Scientist: The target is a CatB-related O-acetyltransferase from Nitrospira sp.

Target sequence: MYIEEGLIAGDYVYIGPYSQLSPQVHIGHYSSLSAHVAVVGRDHYCDTPGTPIVFSGRPPSCVTRIGADVLVGHGAILLRGITIGNGAIVGAGAVVTKDVPPYAIVGGVPARVLRYRFNEQEHAIHEAMLAEPTRRGTHPGRPR

Starting binder: SPYILIATLARLVISFLRSGGDPDVAESIVKFMKEVMEAVPERAKTDRRYRRLVRAMRRFAKKPSLRRGRRLLRAARAAL

The predicted pose of the binder on its target:
């Protein structure tokens, strides 16, 4: 596992082994990155000779945003600076080069929306749950 | 190291070639190239393989085509 500076992770976040995260990755609550996930992009933003870092800027697109309750499948590659909306599912081995809408299931090279997790009513219910304070979940077969 | 960037670029180009030149895939390649271009310029000064890769990327971005895609794939593989 190789995680560069600026990681911000919410409650109950899992990052699988051998994952590599470029700088400034923000991950919302309940999200899981499987094994061998990579957020890729250059981390040498300040390599412009003759320009001080303060004048080079740090564009907002350098932050990679992964929402709450996102699942990123095994071996997926995410281009740095994208936003993956709440509740999205990124298929194993996908190469994600564009923002992923909330609750979208995406896959392929390049990744495309295959379908959505929820109909309109289910989407509203899940959004309401995500707005509540974080809570520990109950797994099947485990007493509370 | 730009290895994962170059390998990922190669995967995108393979998909472009298999699709017969799908413009949406070409758009993803051009977007992804920006990260590759930012990672390799220093090395391109001293490494012929990276210099050829940069040239192939620029040519593909100007006019995406199956021929330029095949050349880009070859350059990406040589730089790995």
């Amino acid at each position: 596992m190789y995680i560069e500076e600026g990681l911000i992770a919410g409650d109950y976040v899992y990052i699988g082994p051998y994952s590599q995260l470029s700088p400034q990755v923000h991950i919302g609550h309940y999200s899981s990155l499987s094994a061998h996930v990579a957020v890729v992009g250059r981390d040498h933003y300040c390599d412009t000779p003759g320009t001080p870092i303060v004048f080079s800027g740090r564009p907002p697109s350098c932050v990679t945003r992964i929402g709450a309750d996102v699942l990123v499948g095994h071996g997926a590659i995410l281009l740095r600076g994208i936003t993956i909306g709440n509740g999205a599912i990124v298929g194993a081995g996908a190469v994600v080069t564009k923002d992923v809408p909330p609750y979208a299931i995406v896959g392929g090279v390049p990744a495309r929306v295959l379908r959505y997790r929820f109909n309109e009513q289910e989407h509203a219910i899940h959004e309401a749950m995500l707005a509540e304070p974080t809570r520990r979940g109950t797994h099947p077969g485990r007493p509370r | 190291s730009p290895y994962i960037l170059i390998a990922t670029l190669a995967r995108l180009v393979i998909s472009f070639l298999r699709s017969g030149g799908d413009p949406d895939v070409a758009e993803s390649i051009v977007k992804f190239m920006k990260e590759v271009m930012e990672a390799v310029p220093e090395r391109a000064k001293t490494d012929r393989r990276y210099r050829r890769l940069v040239r192939a990327m620029r040519r593909f971005a100007k006019k995406p085509s199956l021929r330029r895609g095949r050349r880009l794939l070859r350059a990406a593989r040589a730089a790995l």

All structures and binding effects here are computed predictions, not experimental findings.

What would you expect from changing the binder's leucine 5 to alanine, threonine 8 to valine, arginine 11 to leucine and phenylalanine 32 to isoleucine? In helix 1, Leu5 touches target Val40, Thr8 meets Ile77 and Val95, and Arg11 lies against Val109 and hydrogen-bonds to Gly93's backbone. Phe32, in helix 2, covers target Val40 and Leu79.

Colleague: Expect weaker binding, so the starting design remains the incumbent. Val8 keeps only target Ile77, the other three barely reach the target, and backbone hydrogen bonds to its Gly93 and Arg42 disappear. Smaller side chains probably leave this hydrophobic surface underfilled.

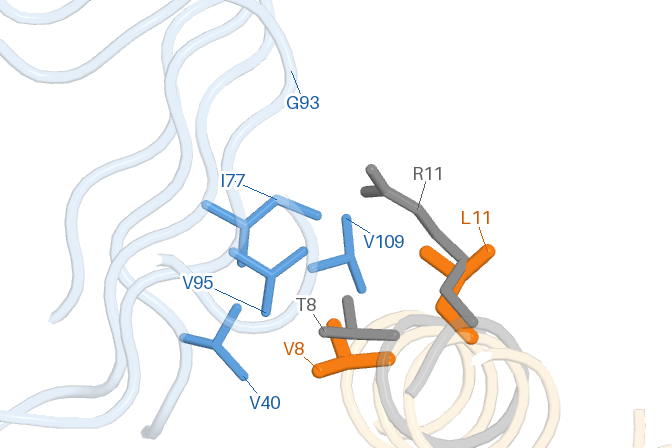
Threonine 8 to valine and arginine 11 to leucine near target Ile77, Gly93 and Val109, with old side chains gray, new ones orange and target residues blue. Here and below, any dashes link polar atoms that lie close in one sampled model; only those that persist from model to model count as bonds in the text.

Scientist: Do valine 25 to threonine, alanine 26 to glutamate, lysine 31 to leucine and glutamate 38 to tyrosine improve binding? Along helix 2, Val25 touches target Pro110, Ala26 has no steady partner, Lys31 meets Leu79 and Thr97, and Glu38 meets Arg42.

Colleague: Yes, predicted binding goes up, making this the incumbent. Thr25 keeps target Pro110 and adds a hydrogen bond to Arg112, plausibly a benefit of its hydroxyl. Leu31 shifts to target Lys98 and Tyr38 to His44, while Glu26 stays free. The credit can't be divided.

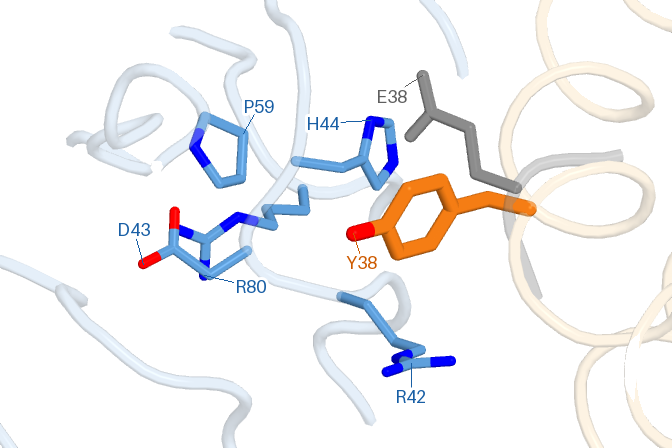
Glutamate 38 to tyrosine near target Arg42 and His44.

Scientist: What might threonine 8 to phenylalanine and glutamate 35 to tyrosine do? Thr8 touches target Val95, while Glu35 meets Gly41 and Leu79 and hydrogen-bonds to His44 and Arg42's backbone.

Colleague: Probably weaken binding greatly. No reliable pose emerges, perhaps because the aromatic rings lack room.

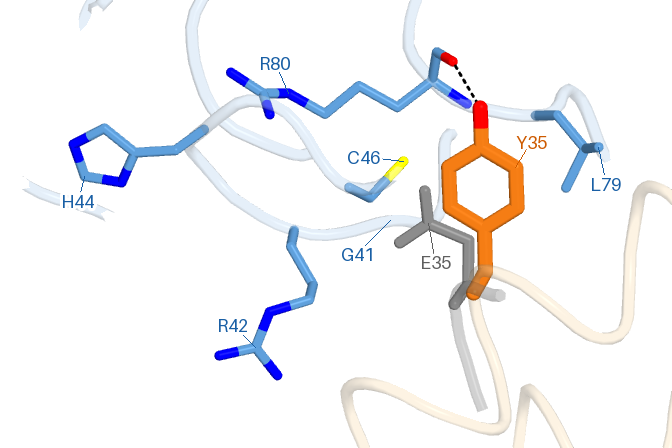
Glutamate 35 to tyrosine near target Gly41, Arg42 and His44.

Scientist: What would you expect from glutamate 35 to alanine, at that same site, with tyrosine 38 to aspartate? Tyr38 rests on target His44.

Colleague: Expect stronger binding, and both substitutions carry forward. Ala35 only grazes target Gly41 and Leu79, Asp38 touches Arg42, and binder Asp22 loses its salt bridge to target Arg112. These contacts don't explain the gain, but Glu35's hydrogen bonds appear dispensable.

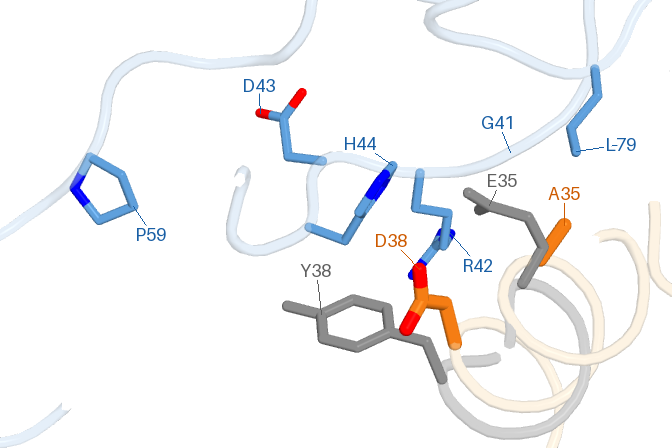
Glutamate 35 to alanine and tyrosine 38 to aspartate near target Gly41, Arg42 and His44.

Scientist: Do leucine 31 to alanine, phenylalanine 32 to tyrosine, alanine 35 to phenylalanine and aspartate 38 to valine help? Leu31 touches target Lys98, Phe32 covers Val40 and Leu79, Ala35 grazes Gly41 and Leu79, and Asp38 meets Arg42.

Colleague: No, predicted binding is far worse. Ala31 barely reaches target Leu79, Tyr32 keeps the same partners, Phe35 presses against Gly41, Leu79 and Arg80, and Val38 adds Ile53. Extra contact is evidently not enough; burying Tyr32's hydroxyl or crowding position 35 may be costly.

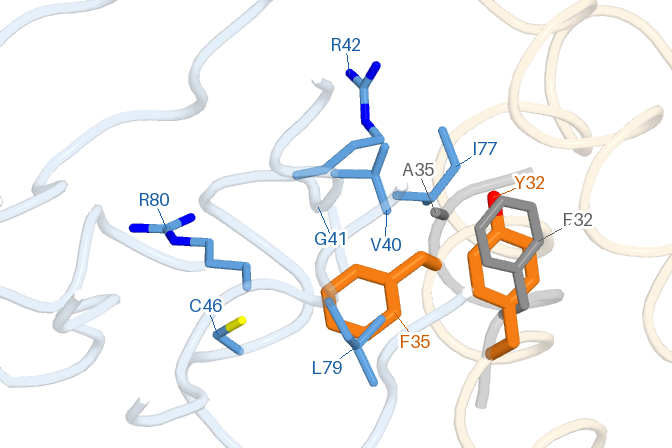
Alanine 35 to phenylalanine and phenylalanine 32 to tyrosine near target Val40, Leu79 and Arg80.

Scientist: Tell me about leucine 5 to proline, serine 15 to isoleucine and aspartate 38 to arginine. Leu5 touches target Val40, Ser15 hydrogen-bonds to Val109's backbone, and Asp38 meets Arg42.

Colleague: They probably weaken binding sharply, and the model finds no dependable pose. Proline can disrupt a helix and isoleucine has no hydroxyl for that hydrogen bond, so either could contribute.

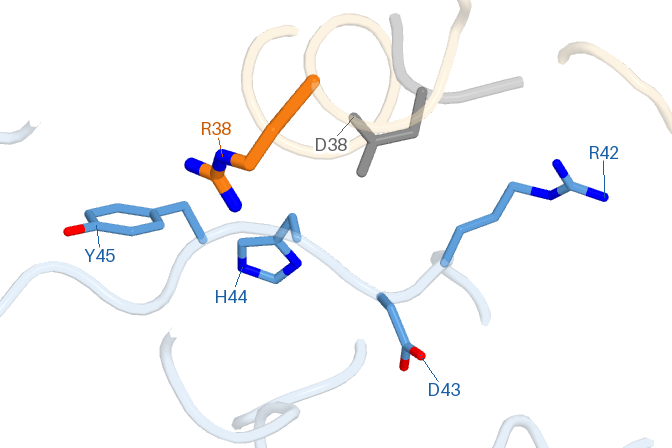
Aspartate 38 to arginine, overlaid on the incumbent's pose near target Arg42 and His44.

Scientist: What would you expect from arginine 11 to valine and leucine 12 to methionine? Arg11 contacts target Gly93 and Val109, and Leu12 nestles among Val95, Val109 and Pro110.

Colleague: Expect much weaker binding. Val11 keeps only target Val109 and Met12 only Pro110. Binder Ser15 loses its hydrogen bond, and Phe32 trades its target partners for Val95. Despite a new salt bridge from binder Asp24 to target Lys98, helix 1 seems poorly anchored.

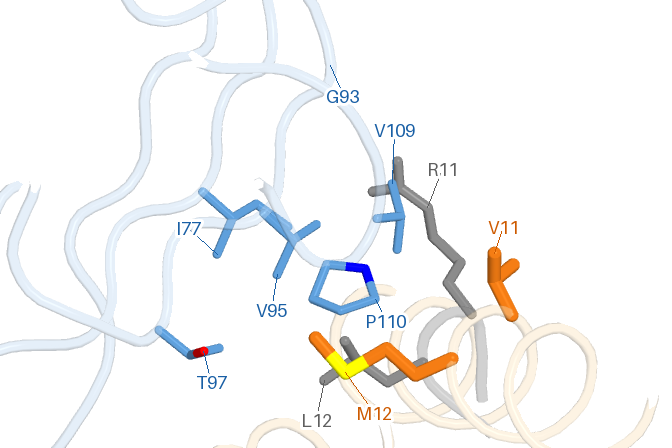
Leucine 12 to methionine and arginine 11 to valine near target Gly93, Val95, Val109 and Pro110.

Scientist: Do arginine 11 to tyrosine, leucine 12 to phenylalanine, glutamate 27 to leucine and aspartate 38 to threonine help? Arg11 and Leu12 flank target Val109, Glu27 forms a salt bridge with Lys98, and Asp38 touches Arg42.

Colleague: No, modelled binding is far worse, with no convincing pose. The rings may fit badly around target Val109, and leucine can't pair with a charge.

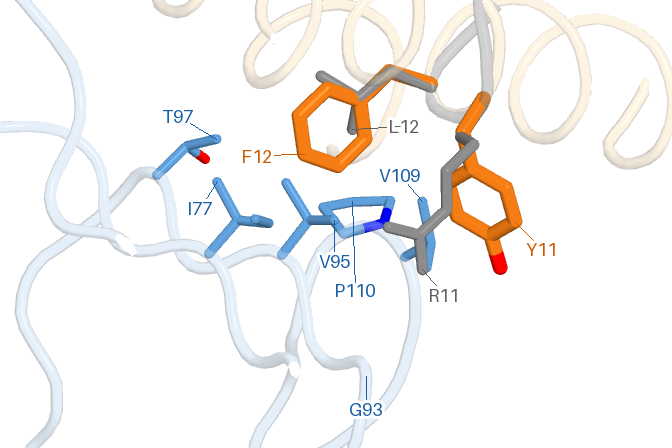
Leucine 12 to phenylalanine and arginine 11 to tyrosine, overlaid on the incumbent's pose near target Val95 and Val109.

Scientist: What might leucine 12 to asparagine, serine 15 to asparagine and aspartate 38 to glutamate do? The originals contact the target's Val95 patch, Val109 backbone and Arg42, respectively.

Colleague: Probably weaken binding severely. The placement is uncertain, and a polar amide at 12 likely suits those hydrophobic neighbours poorly.

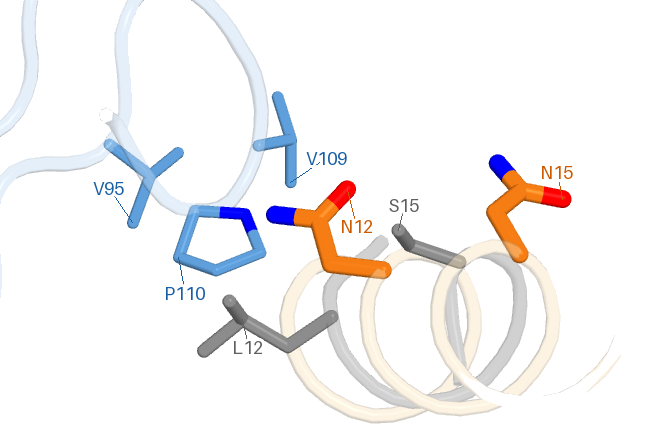
Leucine 12 and serine 15 to asparagine, overlaid on the incumbent's pose near target Val95, Val109 and Pro110.

Scientist: What would you expect from arginine 11 to tyrosine, serine 15 to leucine and alanine 39 to glycine? Arg11 and Ser15 hydrogen-bond to the target backbone, and Ala39 brushes its Arg42.

Colleague: Expect far weaker binding, without a trustworthy pose. Both hydrogen bonds are probably forfeited, and glycine may loosen helix 2.

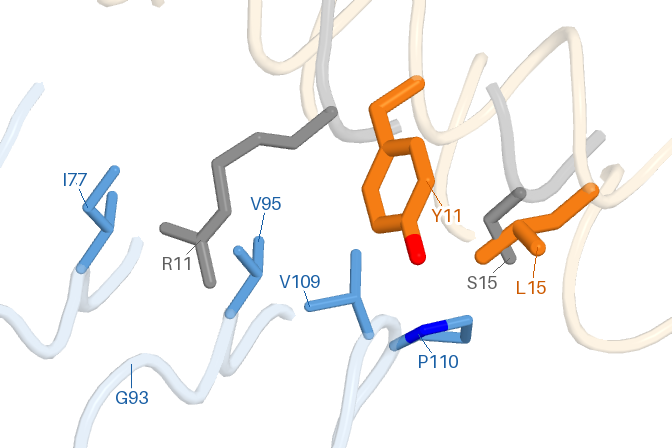
Arginine 11 to tyrosine and serine 15 to leucine near target Gly93 and Val109.

Scientist: Do threonine 25 to valine, leucine 31 to lysine and aspartate 38 to lysine help? These currently touch target Pro110, Lys98 and Arg42, respectively.

Colleague: No, predicted binding is worse. Val25 keeps target Pro110, Lys31 moves to Leu79, and Lys38 reaches His44 and Tyr45 and forms a salt bridge with Asp47. Binder Glu27 stops packing against target Lys98. The new bridge apparently can't offset the two reversions, or is itself unhelpful.

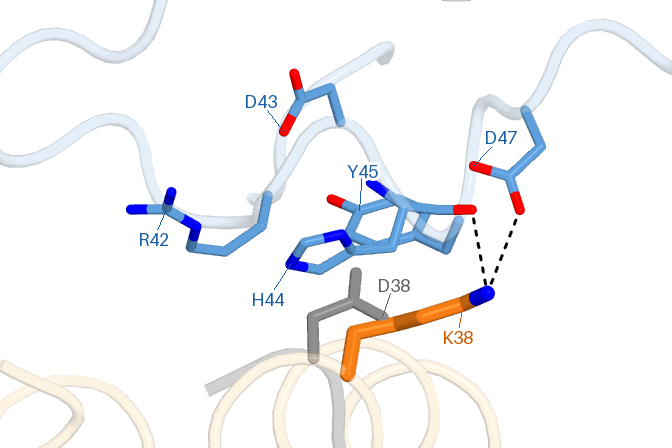
Aspartate 38 to lysine near target His44, Tyr45 and Asp47.

Scientist: Tell me about arginine 11 to lysine, leucine 12 to valine, aspartate 24 to proline and phenylalanine 32 to valine. Arg11 and Leu12 flank target Val109, Asp24 skims Lys98, and Phe32 covers Val40 and Leu79.

Colleague: They probably weaken binding greatly. No pose is well supported, and the short valines may leave both hydrophobic patches uncovered.

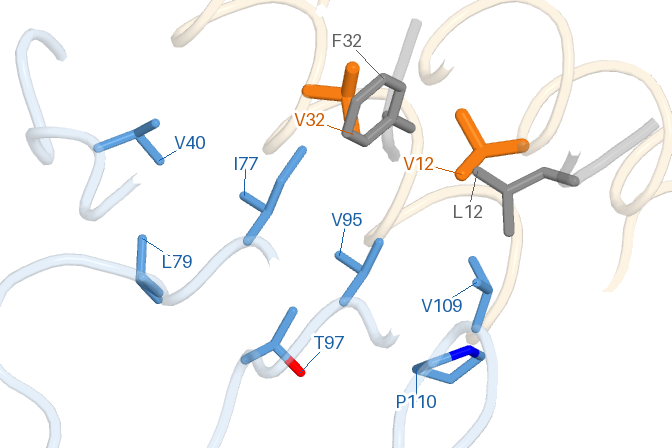
Leucine 12 and phenylalanine 32 to valine near target Val40, Leu79, Val95 and Pro110.

Scientist: What would you expect from threonine 8 to isoleucine, leucine 12 to phenylalanine and alanine 39 to isoleucine? Thr8 and Leu12 share target Val95, Thr8 also meets Ile77, and Ala39 brushes Arg42.

Colleague: Expect much weaker binding and no settled pose. All three side chains grow, which suggests that fit matters more than added hydrophobic bulk.

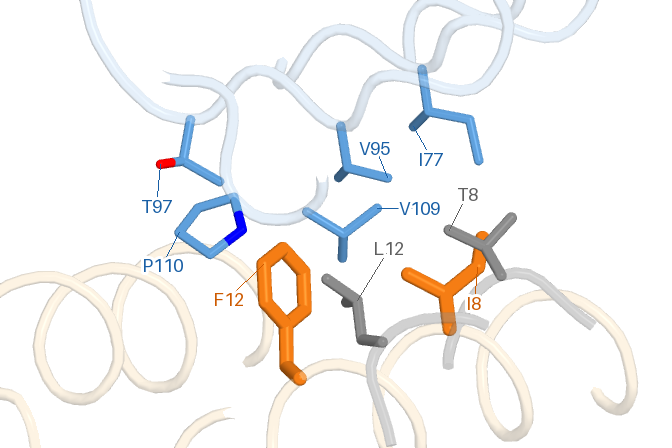
Leucine 12 to phenylalanine and threonine 8 to isoleucine near target Ile77 and Val95.

Scientist: Do isoleucine 4 to lysine, leucine 12 to isoleucine, leucine 31 to asparagine and alanine 35 to histidine help? In order, they touch the target's Ile77, Val95 patch, Lys98 and, lightly, Gly41 and Leu79.

Colleague: No, predicted binding falls steeply and the pose is unreliable. Three nonpolar contacts turn polar, and isoleucine's different branching may not fit at 12.

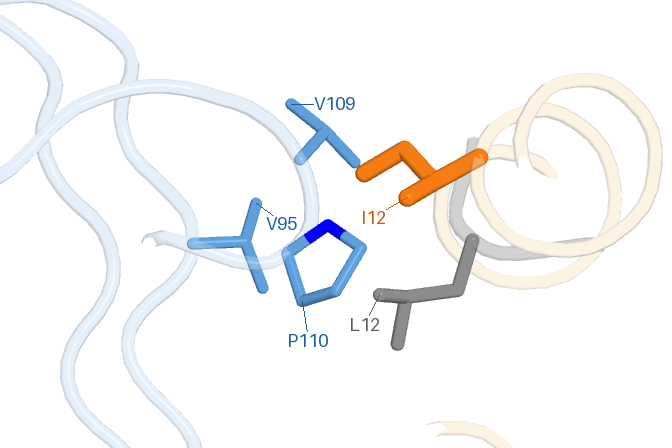
Leucine 12 to isoleucine, overlaid on the incumbent's pose near target Val95, Val109 and Pro110.

Scientist: What might glutamate 26 to alanine, serine 28 to aspartate, leucine 31 to arginine and glycine 69 to alanine do? Ser28 hydrogen-bonds to target Thr97 and touches Pro110, and Leu31 meets Lys98. Glu26 and helix 4's Gly69 lack steady partners.

Colleague: Probably strengthen binding, so this becomes the incumbent. Asp28 keeps that hydrogen bond and adds salt bridges to target Lys98 and Arg112, while Arg31 lies along Thr97 and Lys98. Binder Thr25 regains its bond to target Arg112, though Phe32 leaves target Leu79. Charge pairing is a plausible reason, but the alanines, still without partners, could also stabilize the helices.

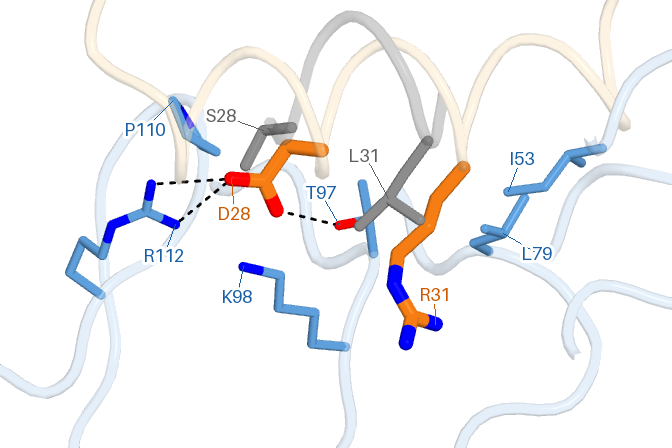
Serine 28 to aspartate and leucine 31 to arginine near target Thr97, Lys98 and Arg112.

Scientist: What would you expect from tyrosine 3 to histidine, isoleucine 14 to glutamate and isoleucine 29 to threonine? None steadily touches the target.

Colleague: Expect stronger binding, and all three join the incumbent. The new residues have no steady target partners either, so contacts don't explain the gain.

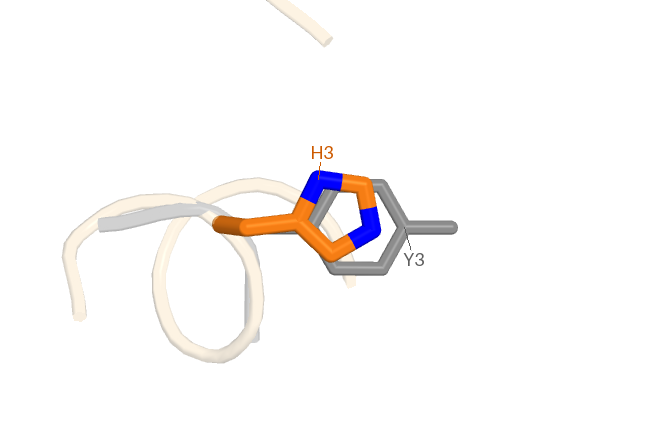
Tyrosine 3 to histidine, with no target residue close enough to draw.

Scientist: Do leucine 5 to isoleucine, threonine 8 to proline, aspartate 28 to glutamate and phenylalanine 32 to tryptophan help? Leu5 touches target Val40, Thr8 meets Val95, Asp28 bridges Lys98 and Arg112, and Phe32 covers Val40, Ile77 and Thr97.

Colleague: No, predicted binding is far worse. Pro8 touches target Ile77 and Val95, Glu28 keeps both bridges, and Trp32 spans Val40, Ile77, Leu79 and Val95. However, Ile5 loses contact and binder Glu27 loses target Lys98. Proline may distort helix 1, or the larger ring may displace its neighbours.

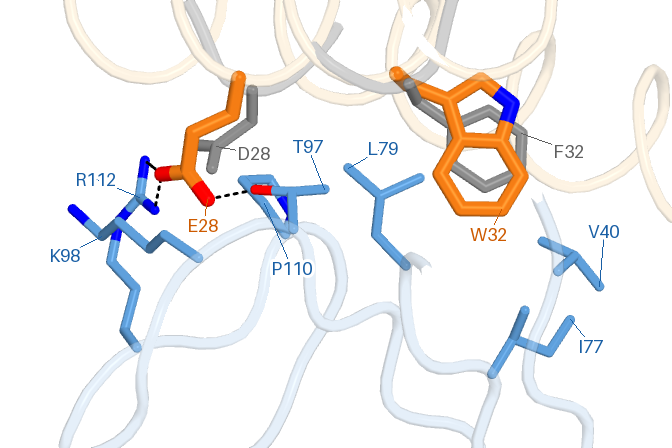
Aspartate 28 to glutamate and phenylalanine 32 to tryptophan near target Val40, Ile77, Lys98 and Arg112.

Scientist: Tell me about arginine 11 to valine, serine 15 to isoleucine, threonine 25 to aspartate and aspartate 28 to glutamate. Arg11 and Ser15 hydrogen-bond to the target backbone, while Thr25 and Asp28 both engage its Pro110 and Arg112.

Colleague: They probably weaken binding greatly, and no credible pose appears. Neither valine nor isoleucine can supply helix 1's side-chain hydrogen bonds, a likely cause.

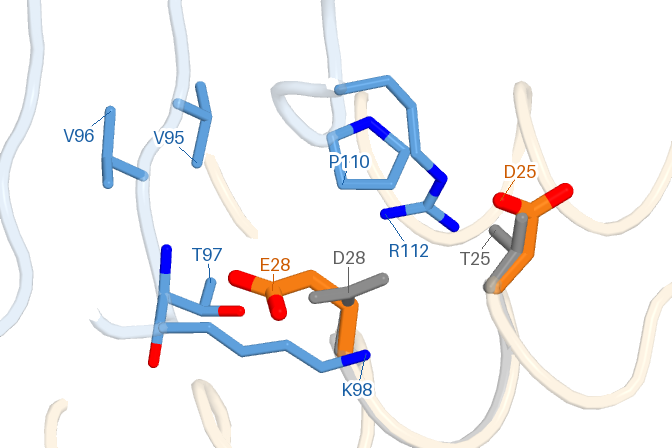
Aspartate 28 to glutamate and threonine 25 to aspartate, overlaid on the incumbent's pose near target Lys98, Pro110 and Arg112.

Scientist: Which design is best overall, and what does this target want?

Colleague: The incumbent from the step introducing His3, Glu14 and Thr29 is predicted to bind far better than the start, with a confidently modelled interface.

Final binder: SPHILIATLARLVESFLRSGGDPDTAEDTVRFMKAVMDAVPERAKTDRRYRRLVRAMRRFAKKPSLRRARRLLRAARAAL

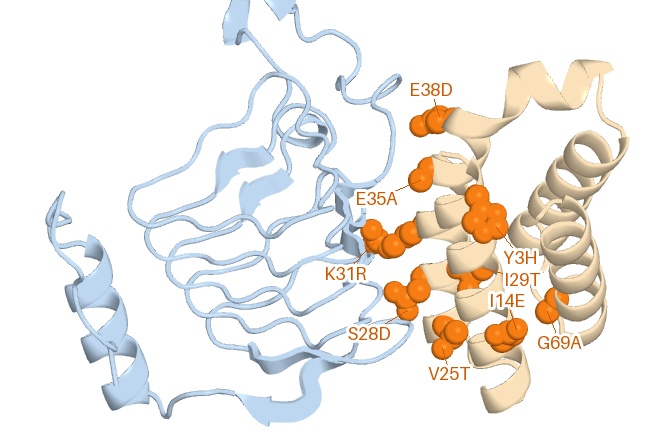
The final complex, with the target pale blue, the binder pale orange and side chains that differ from the start as orange spheres.

Colleague: The predictions favor closely fitted hydrophobic contacts edged by polar ones. On helix 1, Ile4, Leu5 and Thr8 cover target Ile77, Val40 and Val95, and Leu12 sits among Val95, Val109 and Pro110. Binder Arg11 and Ser15 supply hydrogen bonds to the target backbone. Every step replacing position 11, 12 or 15 fares worse.

On helix 2, they favor Phe32 against target Val40 and Ile77, with Arg31 along Thr97 and Lys98. The acidic Asp22, Glu27 and Asp28, plus Thr25's hydroxyl, complement target Lys98 and Arg112. Small Ala35 and short, acidic Asp38 suit the edge near target Arg42.

They disfavor helix prolines, aromatic rings at 8, 12 or 35, and replacing Phe32. Because substitutions always come in groups, these preferences remain inferences.